# Fitting antibody loops to a bacterial ATP-binding protein

The target is a bacterial ATP-binding protein, or possibly one domain of it, with this sequence: MQQGESLTLEFKSDAKCLPDCDLIAAVVSLANTNGGSLILGVEGSGEVTGLHRKHQSMQGLSAFIANKTTPPVFVEVIGHQLDDCTIAQIIVQKSRQLISTSEDLLQHRRFVVA

Its site combines strands bearing hydrophobic side chains with loops rich in acidic ones. The binder is an antibody Fv, which starts as: VH: EVHLVESGGGLVQPGRSLRLSCAASGFLAIIGSMHWVRQAPGKGLEWVSDINQDGSKTGYADSVKGRFTVSRDNAKNSLYLQMNSLRGEDTAIYYCAKGFTFRPPGRTIHFSVWGQGTTVTVSS VL: DIQMTQSPILLSASVGDRVTITCRASQSIGDDLNWYQQRTNGSPRLLIYAASSLRSGVPSRFSGSGSGTDFTLTINSLQPDDEADYYCQQIDSSNRATFGAGTRLEIK

Here is the predicted structure of the unmutated complex.
Amino acid sequence: MQQGESLTLEFKSDAKCLPDCDLIAAVVSLANTNGGSLILGVEGSGEVTGLHRKHQSMQGLSAFIANKTTPPVFVEVIGHQLDDCTIAQIIVQKSRQLISTSEDLLQHRRFVVA
Amino acid sequence: EVHLVESGGGLVQPGRSLRLSCAASGFLAIIGSMHWVRQAPGKGLEWVSDINQDGSKTGYADSVKGRFTVSRDNAKNSLYLQMNSLRGEDTAIYYCAKGFTFRPPGRTIHFSVWGQGTTVTVSS
Amino acid sequence: DIQMTQSPILLSASVGDRVTITCRASQSIGDDLNWYQQRTNGSPRLLIYAASSLRSGVPSRFSGSGSGTDFTLTINSLQPDDEADYYCQQIDSSNRATFGAGTRLEIK
Repeated sequence: MQQGESLTLEFKSDAKCLPDCDLIAAVVSLANTNGGSLILGVEGSGEVTGLHRKHQSMQGLSAFIANKTTPPVFVEVIGHQLDDCTIAQIIVQKSRQLISTSEDLLQHRRFVVA
Repeated sequence: EVHLVESGGGLVQPGRSLRLSCAASGFLAIIGSMHWVRQAPGKGLEWVSDINQDGSKTGYADSVKGRFTVSRDNAKNSLYLQMNSLRGEDTAIYYCAKGFTFRPPGRTIHFSVWGQGTTVTVSS
Repeated sequence: DIQMTQSPILLSASVGDRVTITCRASQSIGDDLNWYQQRTNGSPRLLIYAASSLRSGVPSRFSGSGSGTDFTLTINSLQPDDEADYYCQQIDSSNRATFGAGTRLEIK
């Protein structure tokens, strides 16, 4: 294995419809570290539970993520069919710049402005 | 689009050791459990071992417990079977197989992806 | 351990026939029963999972039924490519799997 390089997979359950803030936080975390894939529909234990019915379409997810990150993070989104259910892979490149959520940037500004 | 390829089989004397590898292609191979299943010449399928997603839990058939060790390297998308103290009855084709644990409750693993197998012959 | 008893051991039939293969578990396993096909010199292939669910890509002439202890794989309108060994399999909550001894299906 090449020194200092590893594959990073992060699993997030979507059984209860993963909140947008948690999704964006996970993308930002991957972008600010080594990049990798965020997998929606897999429990931390490795159990496949699939995408919530509200997330069966992945259309617009890349644009949503770009709009919620500063500077924008452009991801690739791939759906995978696993016999009984669908999961989503969100491929996140390591960023050369430190990425913030648009919400974090707003909250940070509040605390700085006294 | 998940493919499994076993390697490391060969002819080996009783009492010796052999290490099998299973290379998986695609990131989906990392998700879920991985299994070793063997088939002796002219015989049926026999489950040998399993390992869960992060490698924290392993299982073994009674016939190999204490002699075989399963491990996985998710950075390399690879599954391994270390086989020590080999016996004639270990002679078989060894397959790796991919299993998923599904929710809701009551759904169990099925082996949806199989490799082509690697042959182990234990003979003096 | 759960034992899986599969019958018949050998089955000979003609193209177009309907055949059945049975599998009996030594204790109730609900519907946690899978069926696999293995052609000569091939790897096993999943046909049926959860007793009756047909895997995507498997021809509809294959079907499974049963629950509890008694399970059946049925092949309607047998085709030449169906010549193979067939295995039932259960897997428990500890991921320990048990296969039946197999049924060899020969085409006359």

Binder residues carry H: for the heavy chain or L: for the light chain, and target residues have no prefix. Numbering runs sequentially along each chain. Every structure and binding outcome here is a computed prediction, not a measurement.

## The heavy-chain loops and the hydrophobic patch

At the start, the binder's CDR-H1 loop lies across Leu9, Phe11, Ile39 and His80, while CDR-H3 reaches Glu47, Val48, Leu82 and Asp83. Each design is built from and compared with the best so far, called the working design.

After H:Ile30→Leu, does the antibody bind more or less avidly?

Result: Apparently neither; predicted binding looks unchanged. Both isomers rest against Leu9 from CDR-H1, suggesting that this hydrophobic contact tolerates either branching pattern. The starting antibody remains the working design.

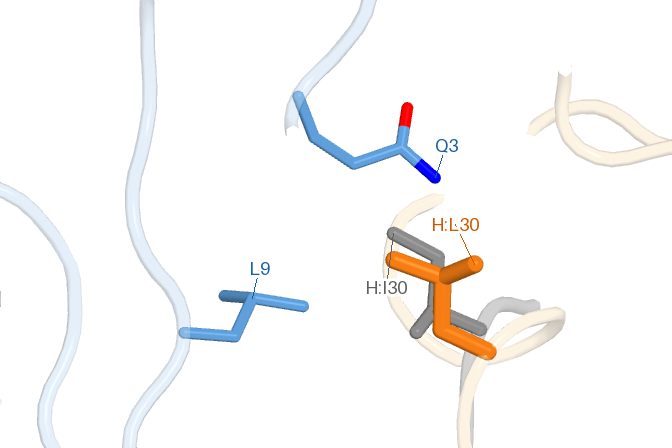
H:Ile30→Leu near Gln3 and Leu9, with the old side chain gray, the new one orange and target residues blue. Each close-up shows one of several predicted models, with close polar atoms joined by dashes; only those that persist from model to model count as bonds in the text.

If I introduce H:Phe102→Leu + H:Ser112→Asn + L:Arg55→Tyr, does binding go down?

Result: Yes, predicted binding drops, and the mutations are discarded. H:Phe102 in CDR-H3 normally sits against Val48, Leu82 and Cys85, while H:Ser112 and L:Arg55, in CDR-L2, only graze Asp83. The mutant cannot be placed reliably on the target. Leucine may fill the hydrophobic patch less fully than a ring, but the other mutations could also contribute.

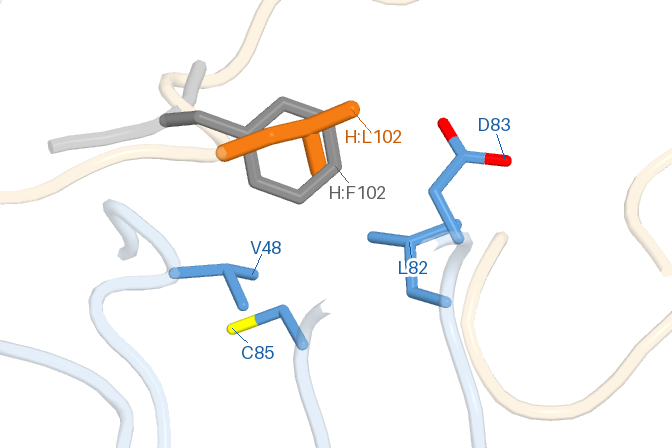
H:Phe102→Leu beside Val48, Leu82, Asp83 and Cys85.

Does H:Leu28→Phe + H:Phe102→Glu + H:Ser112→Ala disrupt association with the target?

Result: Yes, modelled association is severely disrupted, so the working design stands. With no trustworthy structure of the mutant complex, only the old contacts offer clues. Glutamate would bring a charge into the greasy spot held by H:Phe102, close to acidic Asp83. Phenylalanine might also crowd His80 and Leu82, where H:Leu28 fits, and alanine removes a hydroxyl near Asp83. Their separate effects are unknown.

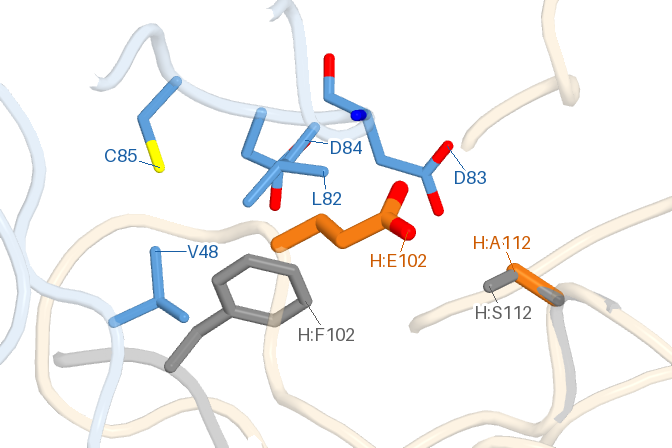
H:Phe102→Glu + H:Ser112→Ala overlaid on the earlier design's pose, with Val48, Leu82, Asp83, Asp84 and Cys85.

After H:Phe100→Tyr + H:Arg107→Ile + L:Asp32→Asn, is the target bound more or less avidly?

Result: More avidly, the prediction suggests, and all three mutations enter the working design. H:Tyr100 keeps an aromatic ring against Leu82 while adding a hydroxyl. The other positions, in CDR-H3 and CDR-L1, make no lasting contact with the target before or after. The contacts do not explain the gain or assign it to one mutation.

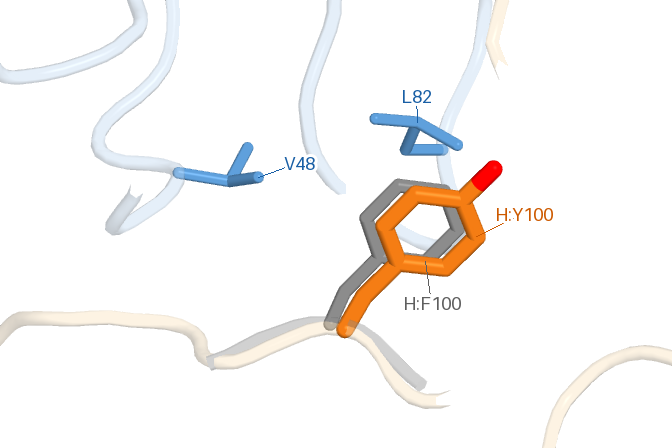
H:Phe100→Tyr next to Val48 and Leu82.

So if I introduce H:Pro104→Arg, does binding go down?

Result: No, predicted binding goes up, and H:Arg104 is carried forward. The proline has no consistent partner on the target, whereas arginine lies against Cys85. That added packing may help, as may a freer CDR-H3 backbone or a positive charge near the acidic loops, though this arginine forms no salt bridge. The gain comes despite losing the hydrogen bond from framework residue L:Tyr49 to Asp84.

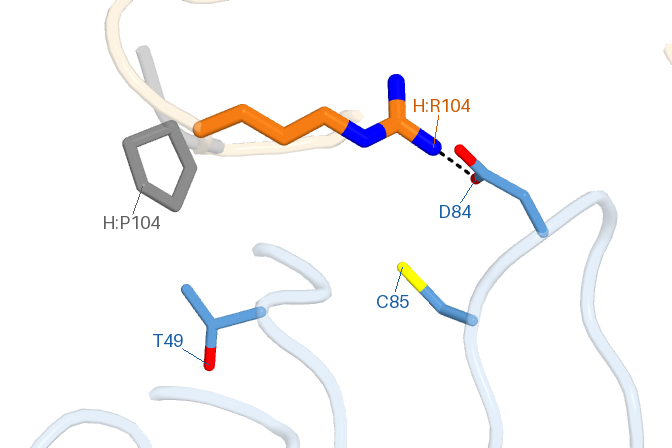
H:Pro104→Arg with Thr49, Asp84 and Cys85.

## The strand surface and Asp83

Does H:Phe27→Thr disrupt the antibody's association with the target?

Result: Yes, association is predicted to weaken, and phenylalanine stays. Its ring reaches from CDR-H1 across Leu9, Ile39, His80 and Gln89, while threonine touches only Gln89. H:Gln53 in CDR-H2 also loses contact with Phe11. A small polar side chain probably covers too little of these strands.

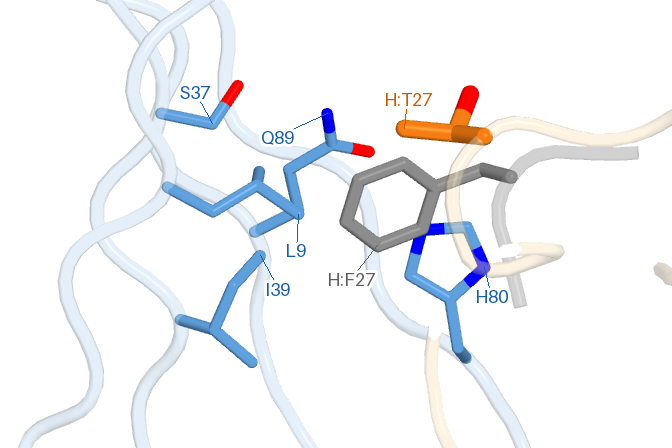
H:Phe27→Thr among Leu9, Ser37, Ile39, His80 and Gln89.

After H:Ile30→Leu + H:His110→Arg, does the antibody bind more or less avidly?

Result: Less avidly, by prediction, so neither mutation is kept. H:Leu30 only brushes Leu9 here, and in CDR-H3 the histidine's hydrogen bond to Asp83 becomes an arginine salt bridge. Pairing opposite charges sounds attractive, but stripping away their water and restraining a long side chain can cost more than the pair returns.

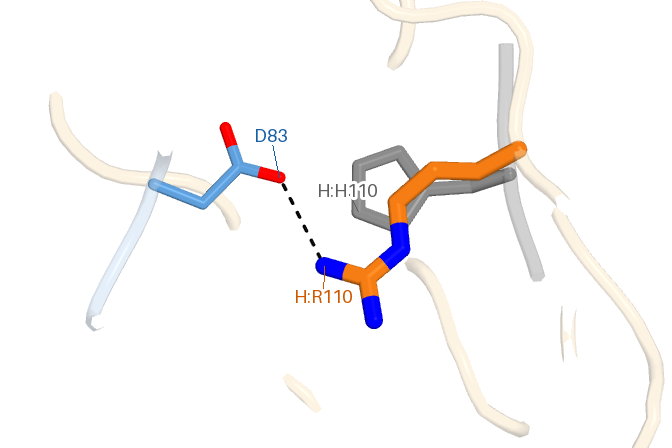
H:His110→Arg opposite Asp83.

If I introduce H:Ile30→Leu alone into this working design, does binding go down?

Result: No, computed binding holds steady, and isoleucine is retained. Leucine maintains the packing against Leu9, although H:Phe27 loses its own contact there. This points to H:Arg110, alone or combined with leucine, as the source of the previous decline.

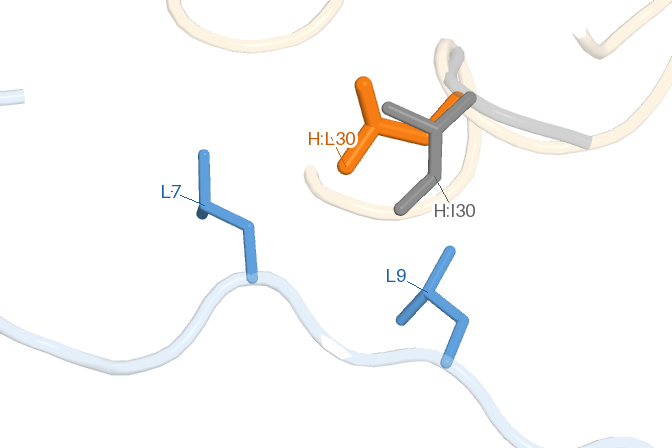
H:Ile30→Leu alongside Leu7 and Leu9.

## CDR-H3 and the acidic loops

Does H:Thr101→Ile + H:Arg104→Gly + H:His110→Arg disrupt association?

Result: Yes, modelled association suffers, and the working design is unchanged. H:Ile101 preserves threonine's contact with Glu47 and its backbone hydrogen bond to Val48. H:Arg110 again pairs with Asp83, but H:Gly104 gives up Cys85, and H:Arg103 no longer packs against Glu47.

New contacts do not compensate: H:Tyr100 reaches Val48, H:Ser112 hydrogen-bonds to Asp83, and L:Tyr49 regains Asp84. Removing the helpful H:Arg104 is a plausible cause, though this design does not isolate it.

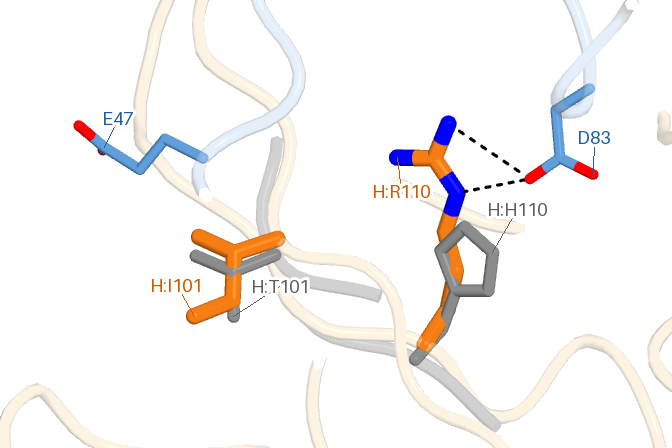
H:Thr101→Ile + H:His110→Arg with Glu47 and Asp83.

After H:Tyr100→Leu + H:Arg103→Tyr + H:His110→Tyr, is binding more or less avid?

Result: Far less avid in the prediction, and the design is set aside. Its position on the target is too uncertain to read new contacts. Beforehand, H:Arg103 forms a salt bridge with Glu47 and a backbone hydrogen bond with Val48. Tyrosine could keep the backbone bond but cannot supply the charge. Losing the ring on Leu82 and altering Asp83's hydrogen-bond partner may add to the damage.

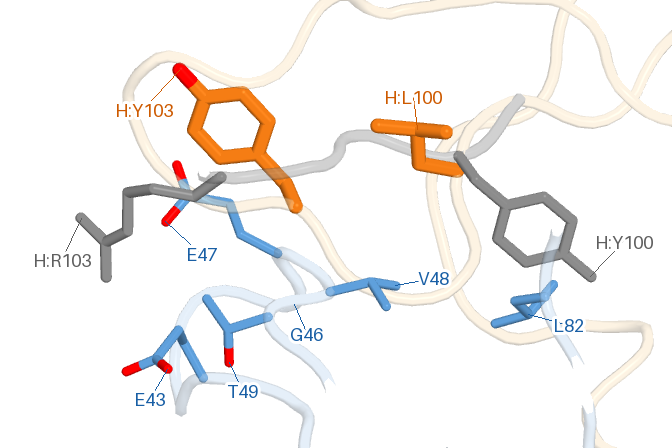
H:Arg103→Tyr + H:Tyr100→Leu overlaid on the earlier design's pose, near Glu43, Glu47, Val48, Thr49 and Leu82.

So if I introduce H:Pro105→Gly + H:His110→Arg, does binding go down?

Result: No, it is predicted to go up, and both mutations join the working design. H:Arg110 makes the same salt bridge to Asp83 seen in designs that fared worse, while neither H:Pro105 nor H:Gly105 holds on to the target. Glycine's flexibility may let the loop accommodate arginine, or it may help independently. The salt bridge alone does not account for the outcome.

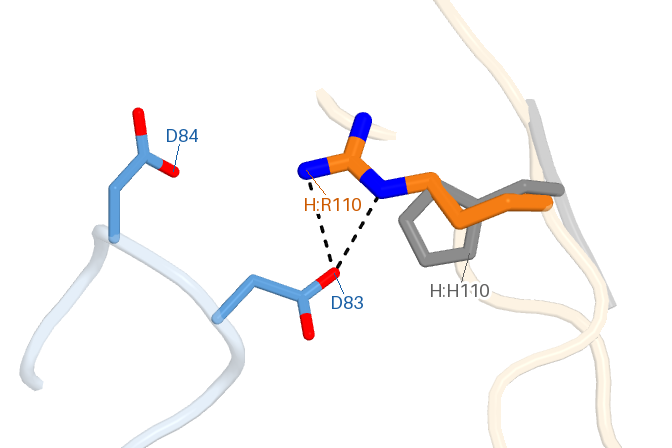
H:His110→Arg beside Asp83 and Asp84.

## CDR-H1 and the neighbors of Asp83

Does H:Phe27→Tyr + H:Ser112→Lys disrupt association with the target?

Result: Yes, predicted association falls sharply, and both are dropped. H:Tyr27 retains His80 but loses Leu9, Ile39 and Gln89, perhaps because its hydroxyl fits poorly there. H:Lys112 gains a salt bridge to Asp83, yet the working design's bridges from L:Arg55 to Asp83 and from H:Arg103 to Glu43 disappear. Lysine may compete for an acid that already has partners. Either mutation could drive the loss.

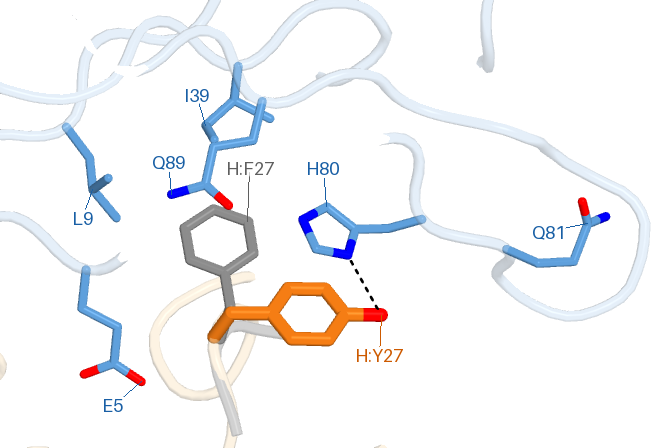
H:Phe27→Tyr near Leu9, Ile39, His80 and Gln89.

After H:Ala29→Phe + H:Gly99→Leu, does the antibody bind more or less avidly?

Result: Apparently neither; modelled binding is about the same, and the pair is not adopted. Neither position, in CDR-H1 and CDR-H3 respectively, engages the target steadily before or after. Elsewhere, H:Arg104 gains Thr49 and H:Ser112 hydrogen-bonds to Asp83, while H:Phe27 loses Ile39, His80 and Gln89. These indirect gains and losses may cancel.

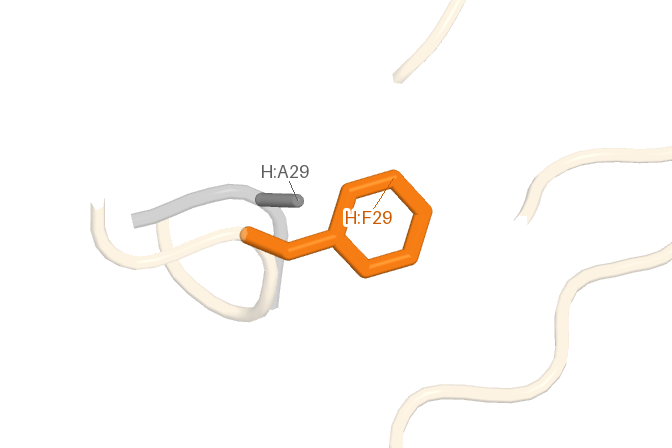
H:Ala29→Phe, with no target residue near enough to draw.

If I introduce H:Arg110→Asn, does binding go down?

Result: Yes, computed binding drops, so arginine stays. Neutral asparagine offers Asp83 a hydrogen bond in place of the salt bridge. L:Arg55 also loses its bridge to Asp83, and H:Arg103 leaves Thr49. With H:Gly105 in the loop, arginine's charge and reach seem to suit this position better.

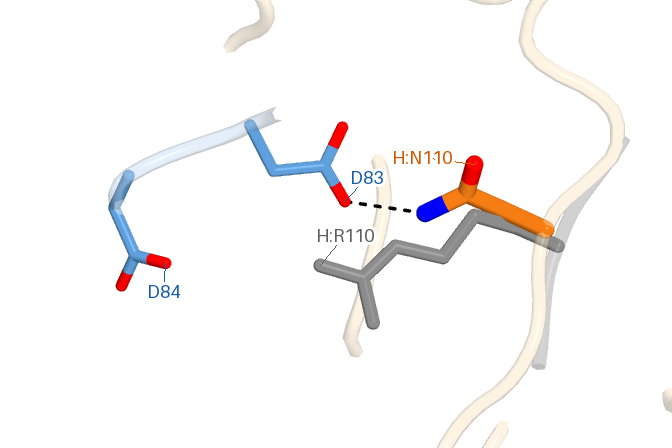
H:Arg110→Asn next to Asp83 and Asp84.

## The whole interface

The best design carries H:Phe100→Tyr + H:Pro104→Arg + H:Pro105→Gly + H:Arg107→Ile + H:His110→Arg + L:Asp32→Asn. It is predicted to bind far better than the start, with a confidently modelled interface.

Its sequence is: VH: EVHLVESGGGLVQPGRSLRLSCAASGFLAIIGSMHWVRQAPGKGLEWVSDINQDGSKTGYADSVKGRFTVSRDNAKNSLYLQMNSLRGEDTAIYYCAKGYTFRRGGITIRFSVWGQGTTVTVSS VL: DIQMTQSPILLSASVGDRVTITCRASQSIGDNLNWYQQRTNGSPRLLIYAASSLRSGVPSRFSGSGSGTDFTLTINSLQPDDEADYYCQQIDSSNRATFGAGTRLEIK

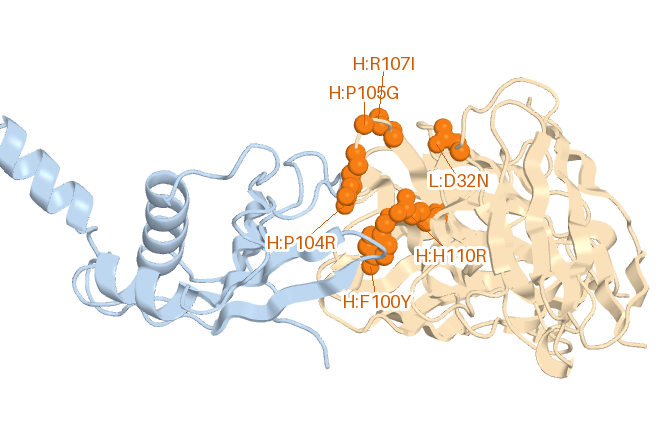
The final complex, with the target pale blue, the binder pale orange and side chains that differ from the start as orange spheres.

The predictions favor hydrophobic coverage of the strands, bordered by positive charges facing the acidic loops. H:Phe27 spans the surface around Ile39 and His80, and H:Phe102 covers Val48, Leu82 and Cys85, supported by H:Leu28 and H:Tyr100. Leu9 accepts either H:Ile30 or H:Leu30. CDR-H3 holds Val48 through backbone hydrogen bonds, while H:Arg103 pairs with Glu43 and Glu47 and H:Arg104 rests on Cys85. Asp83 takes L:Arg55 and H:Arg110, although the latter improves on histidine only in the company of H:Gly105.

The predictions argue against threonine in place of H:Phe27 and asparagine in place of H:Arg110. Less directly, since the evidence comes from combined mutations, they discourage adding a hydroxyl to H:Phe27, removing the ring of H:Phe102 or the charge of H:Arg103, and crowding another positive side chain around Asp83.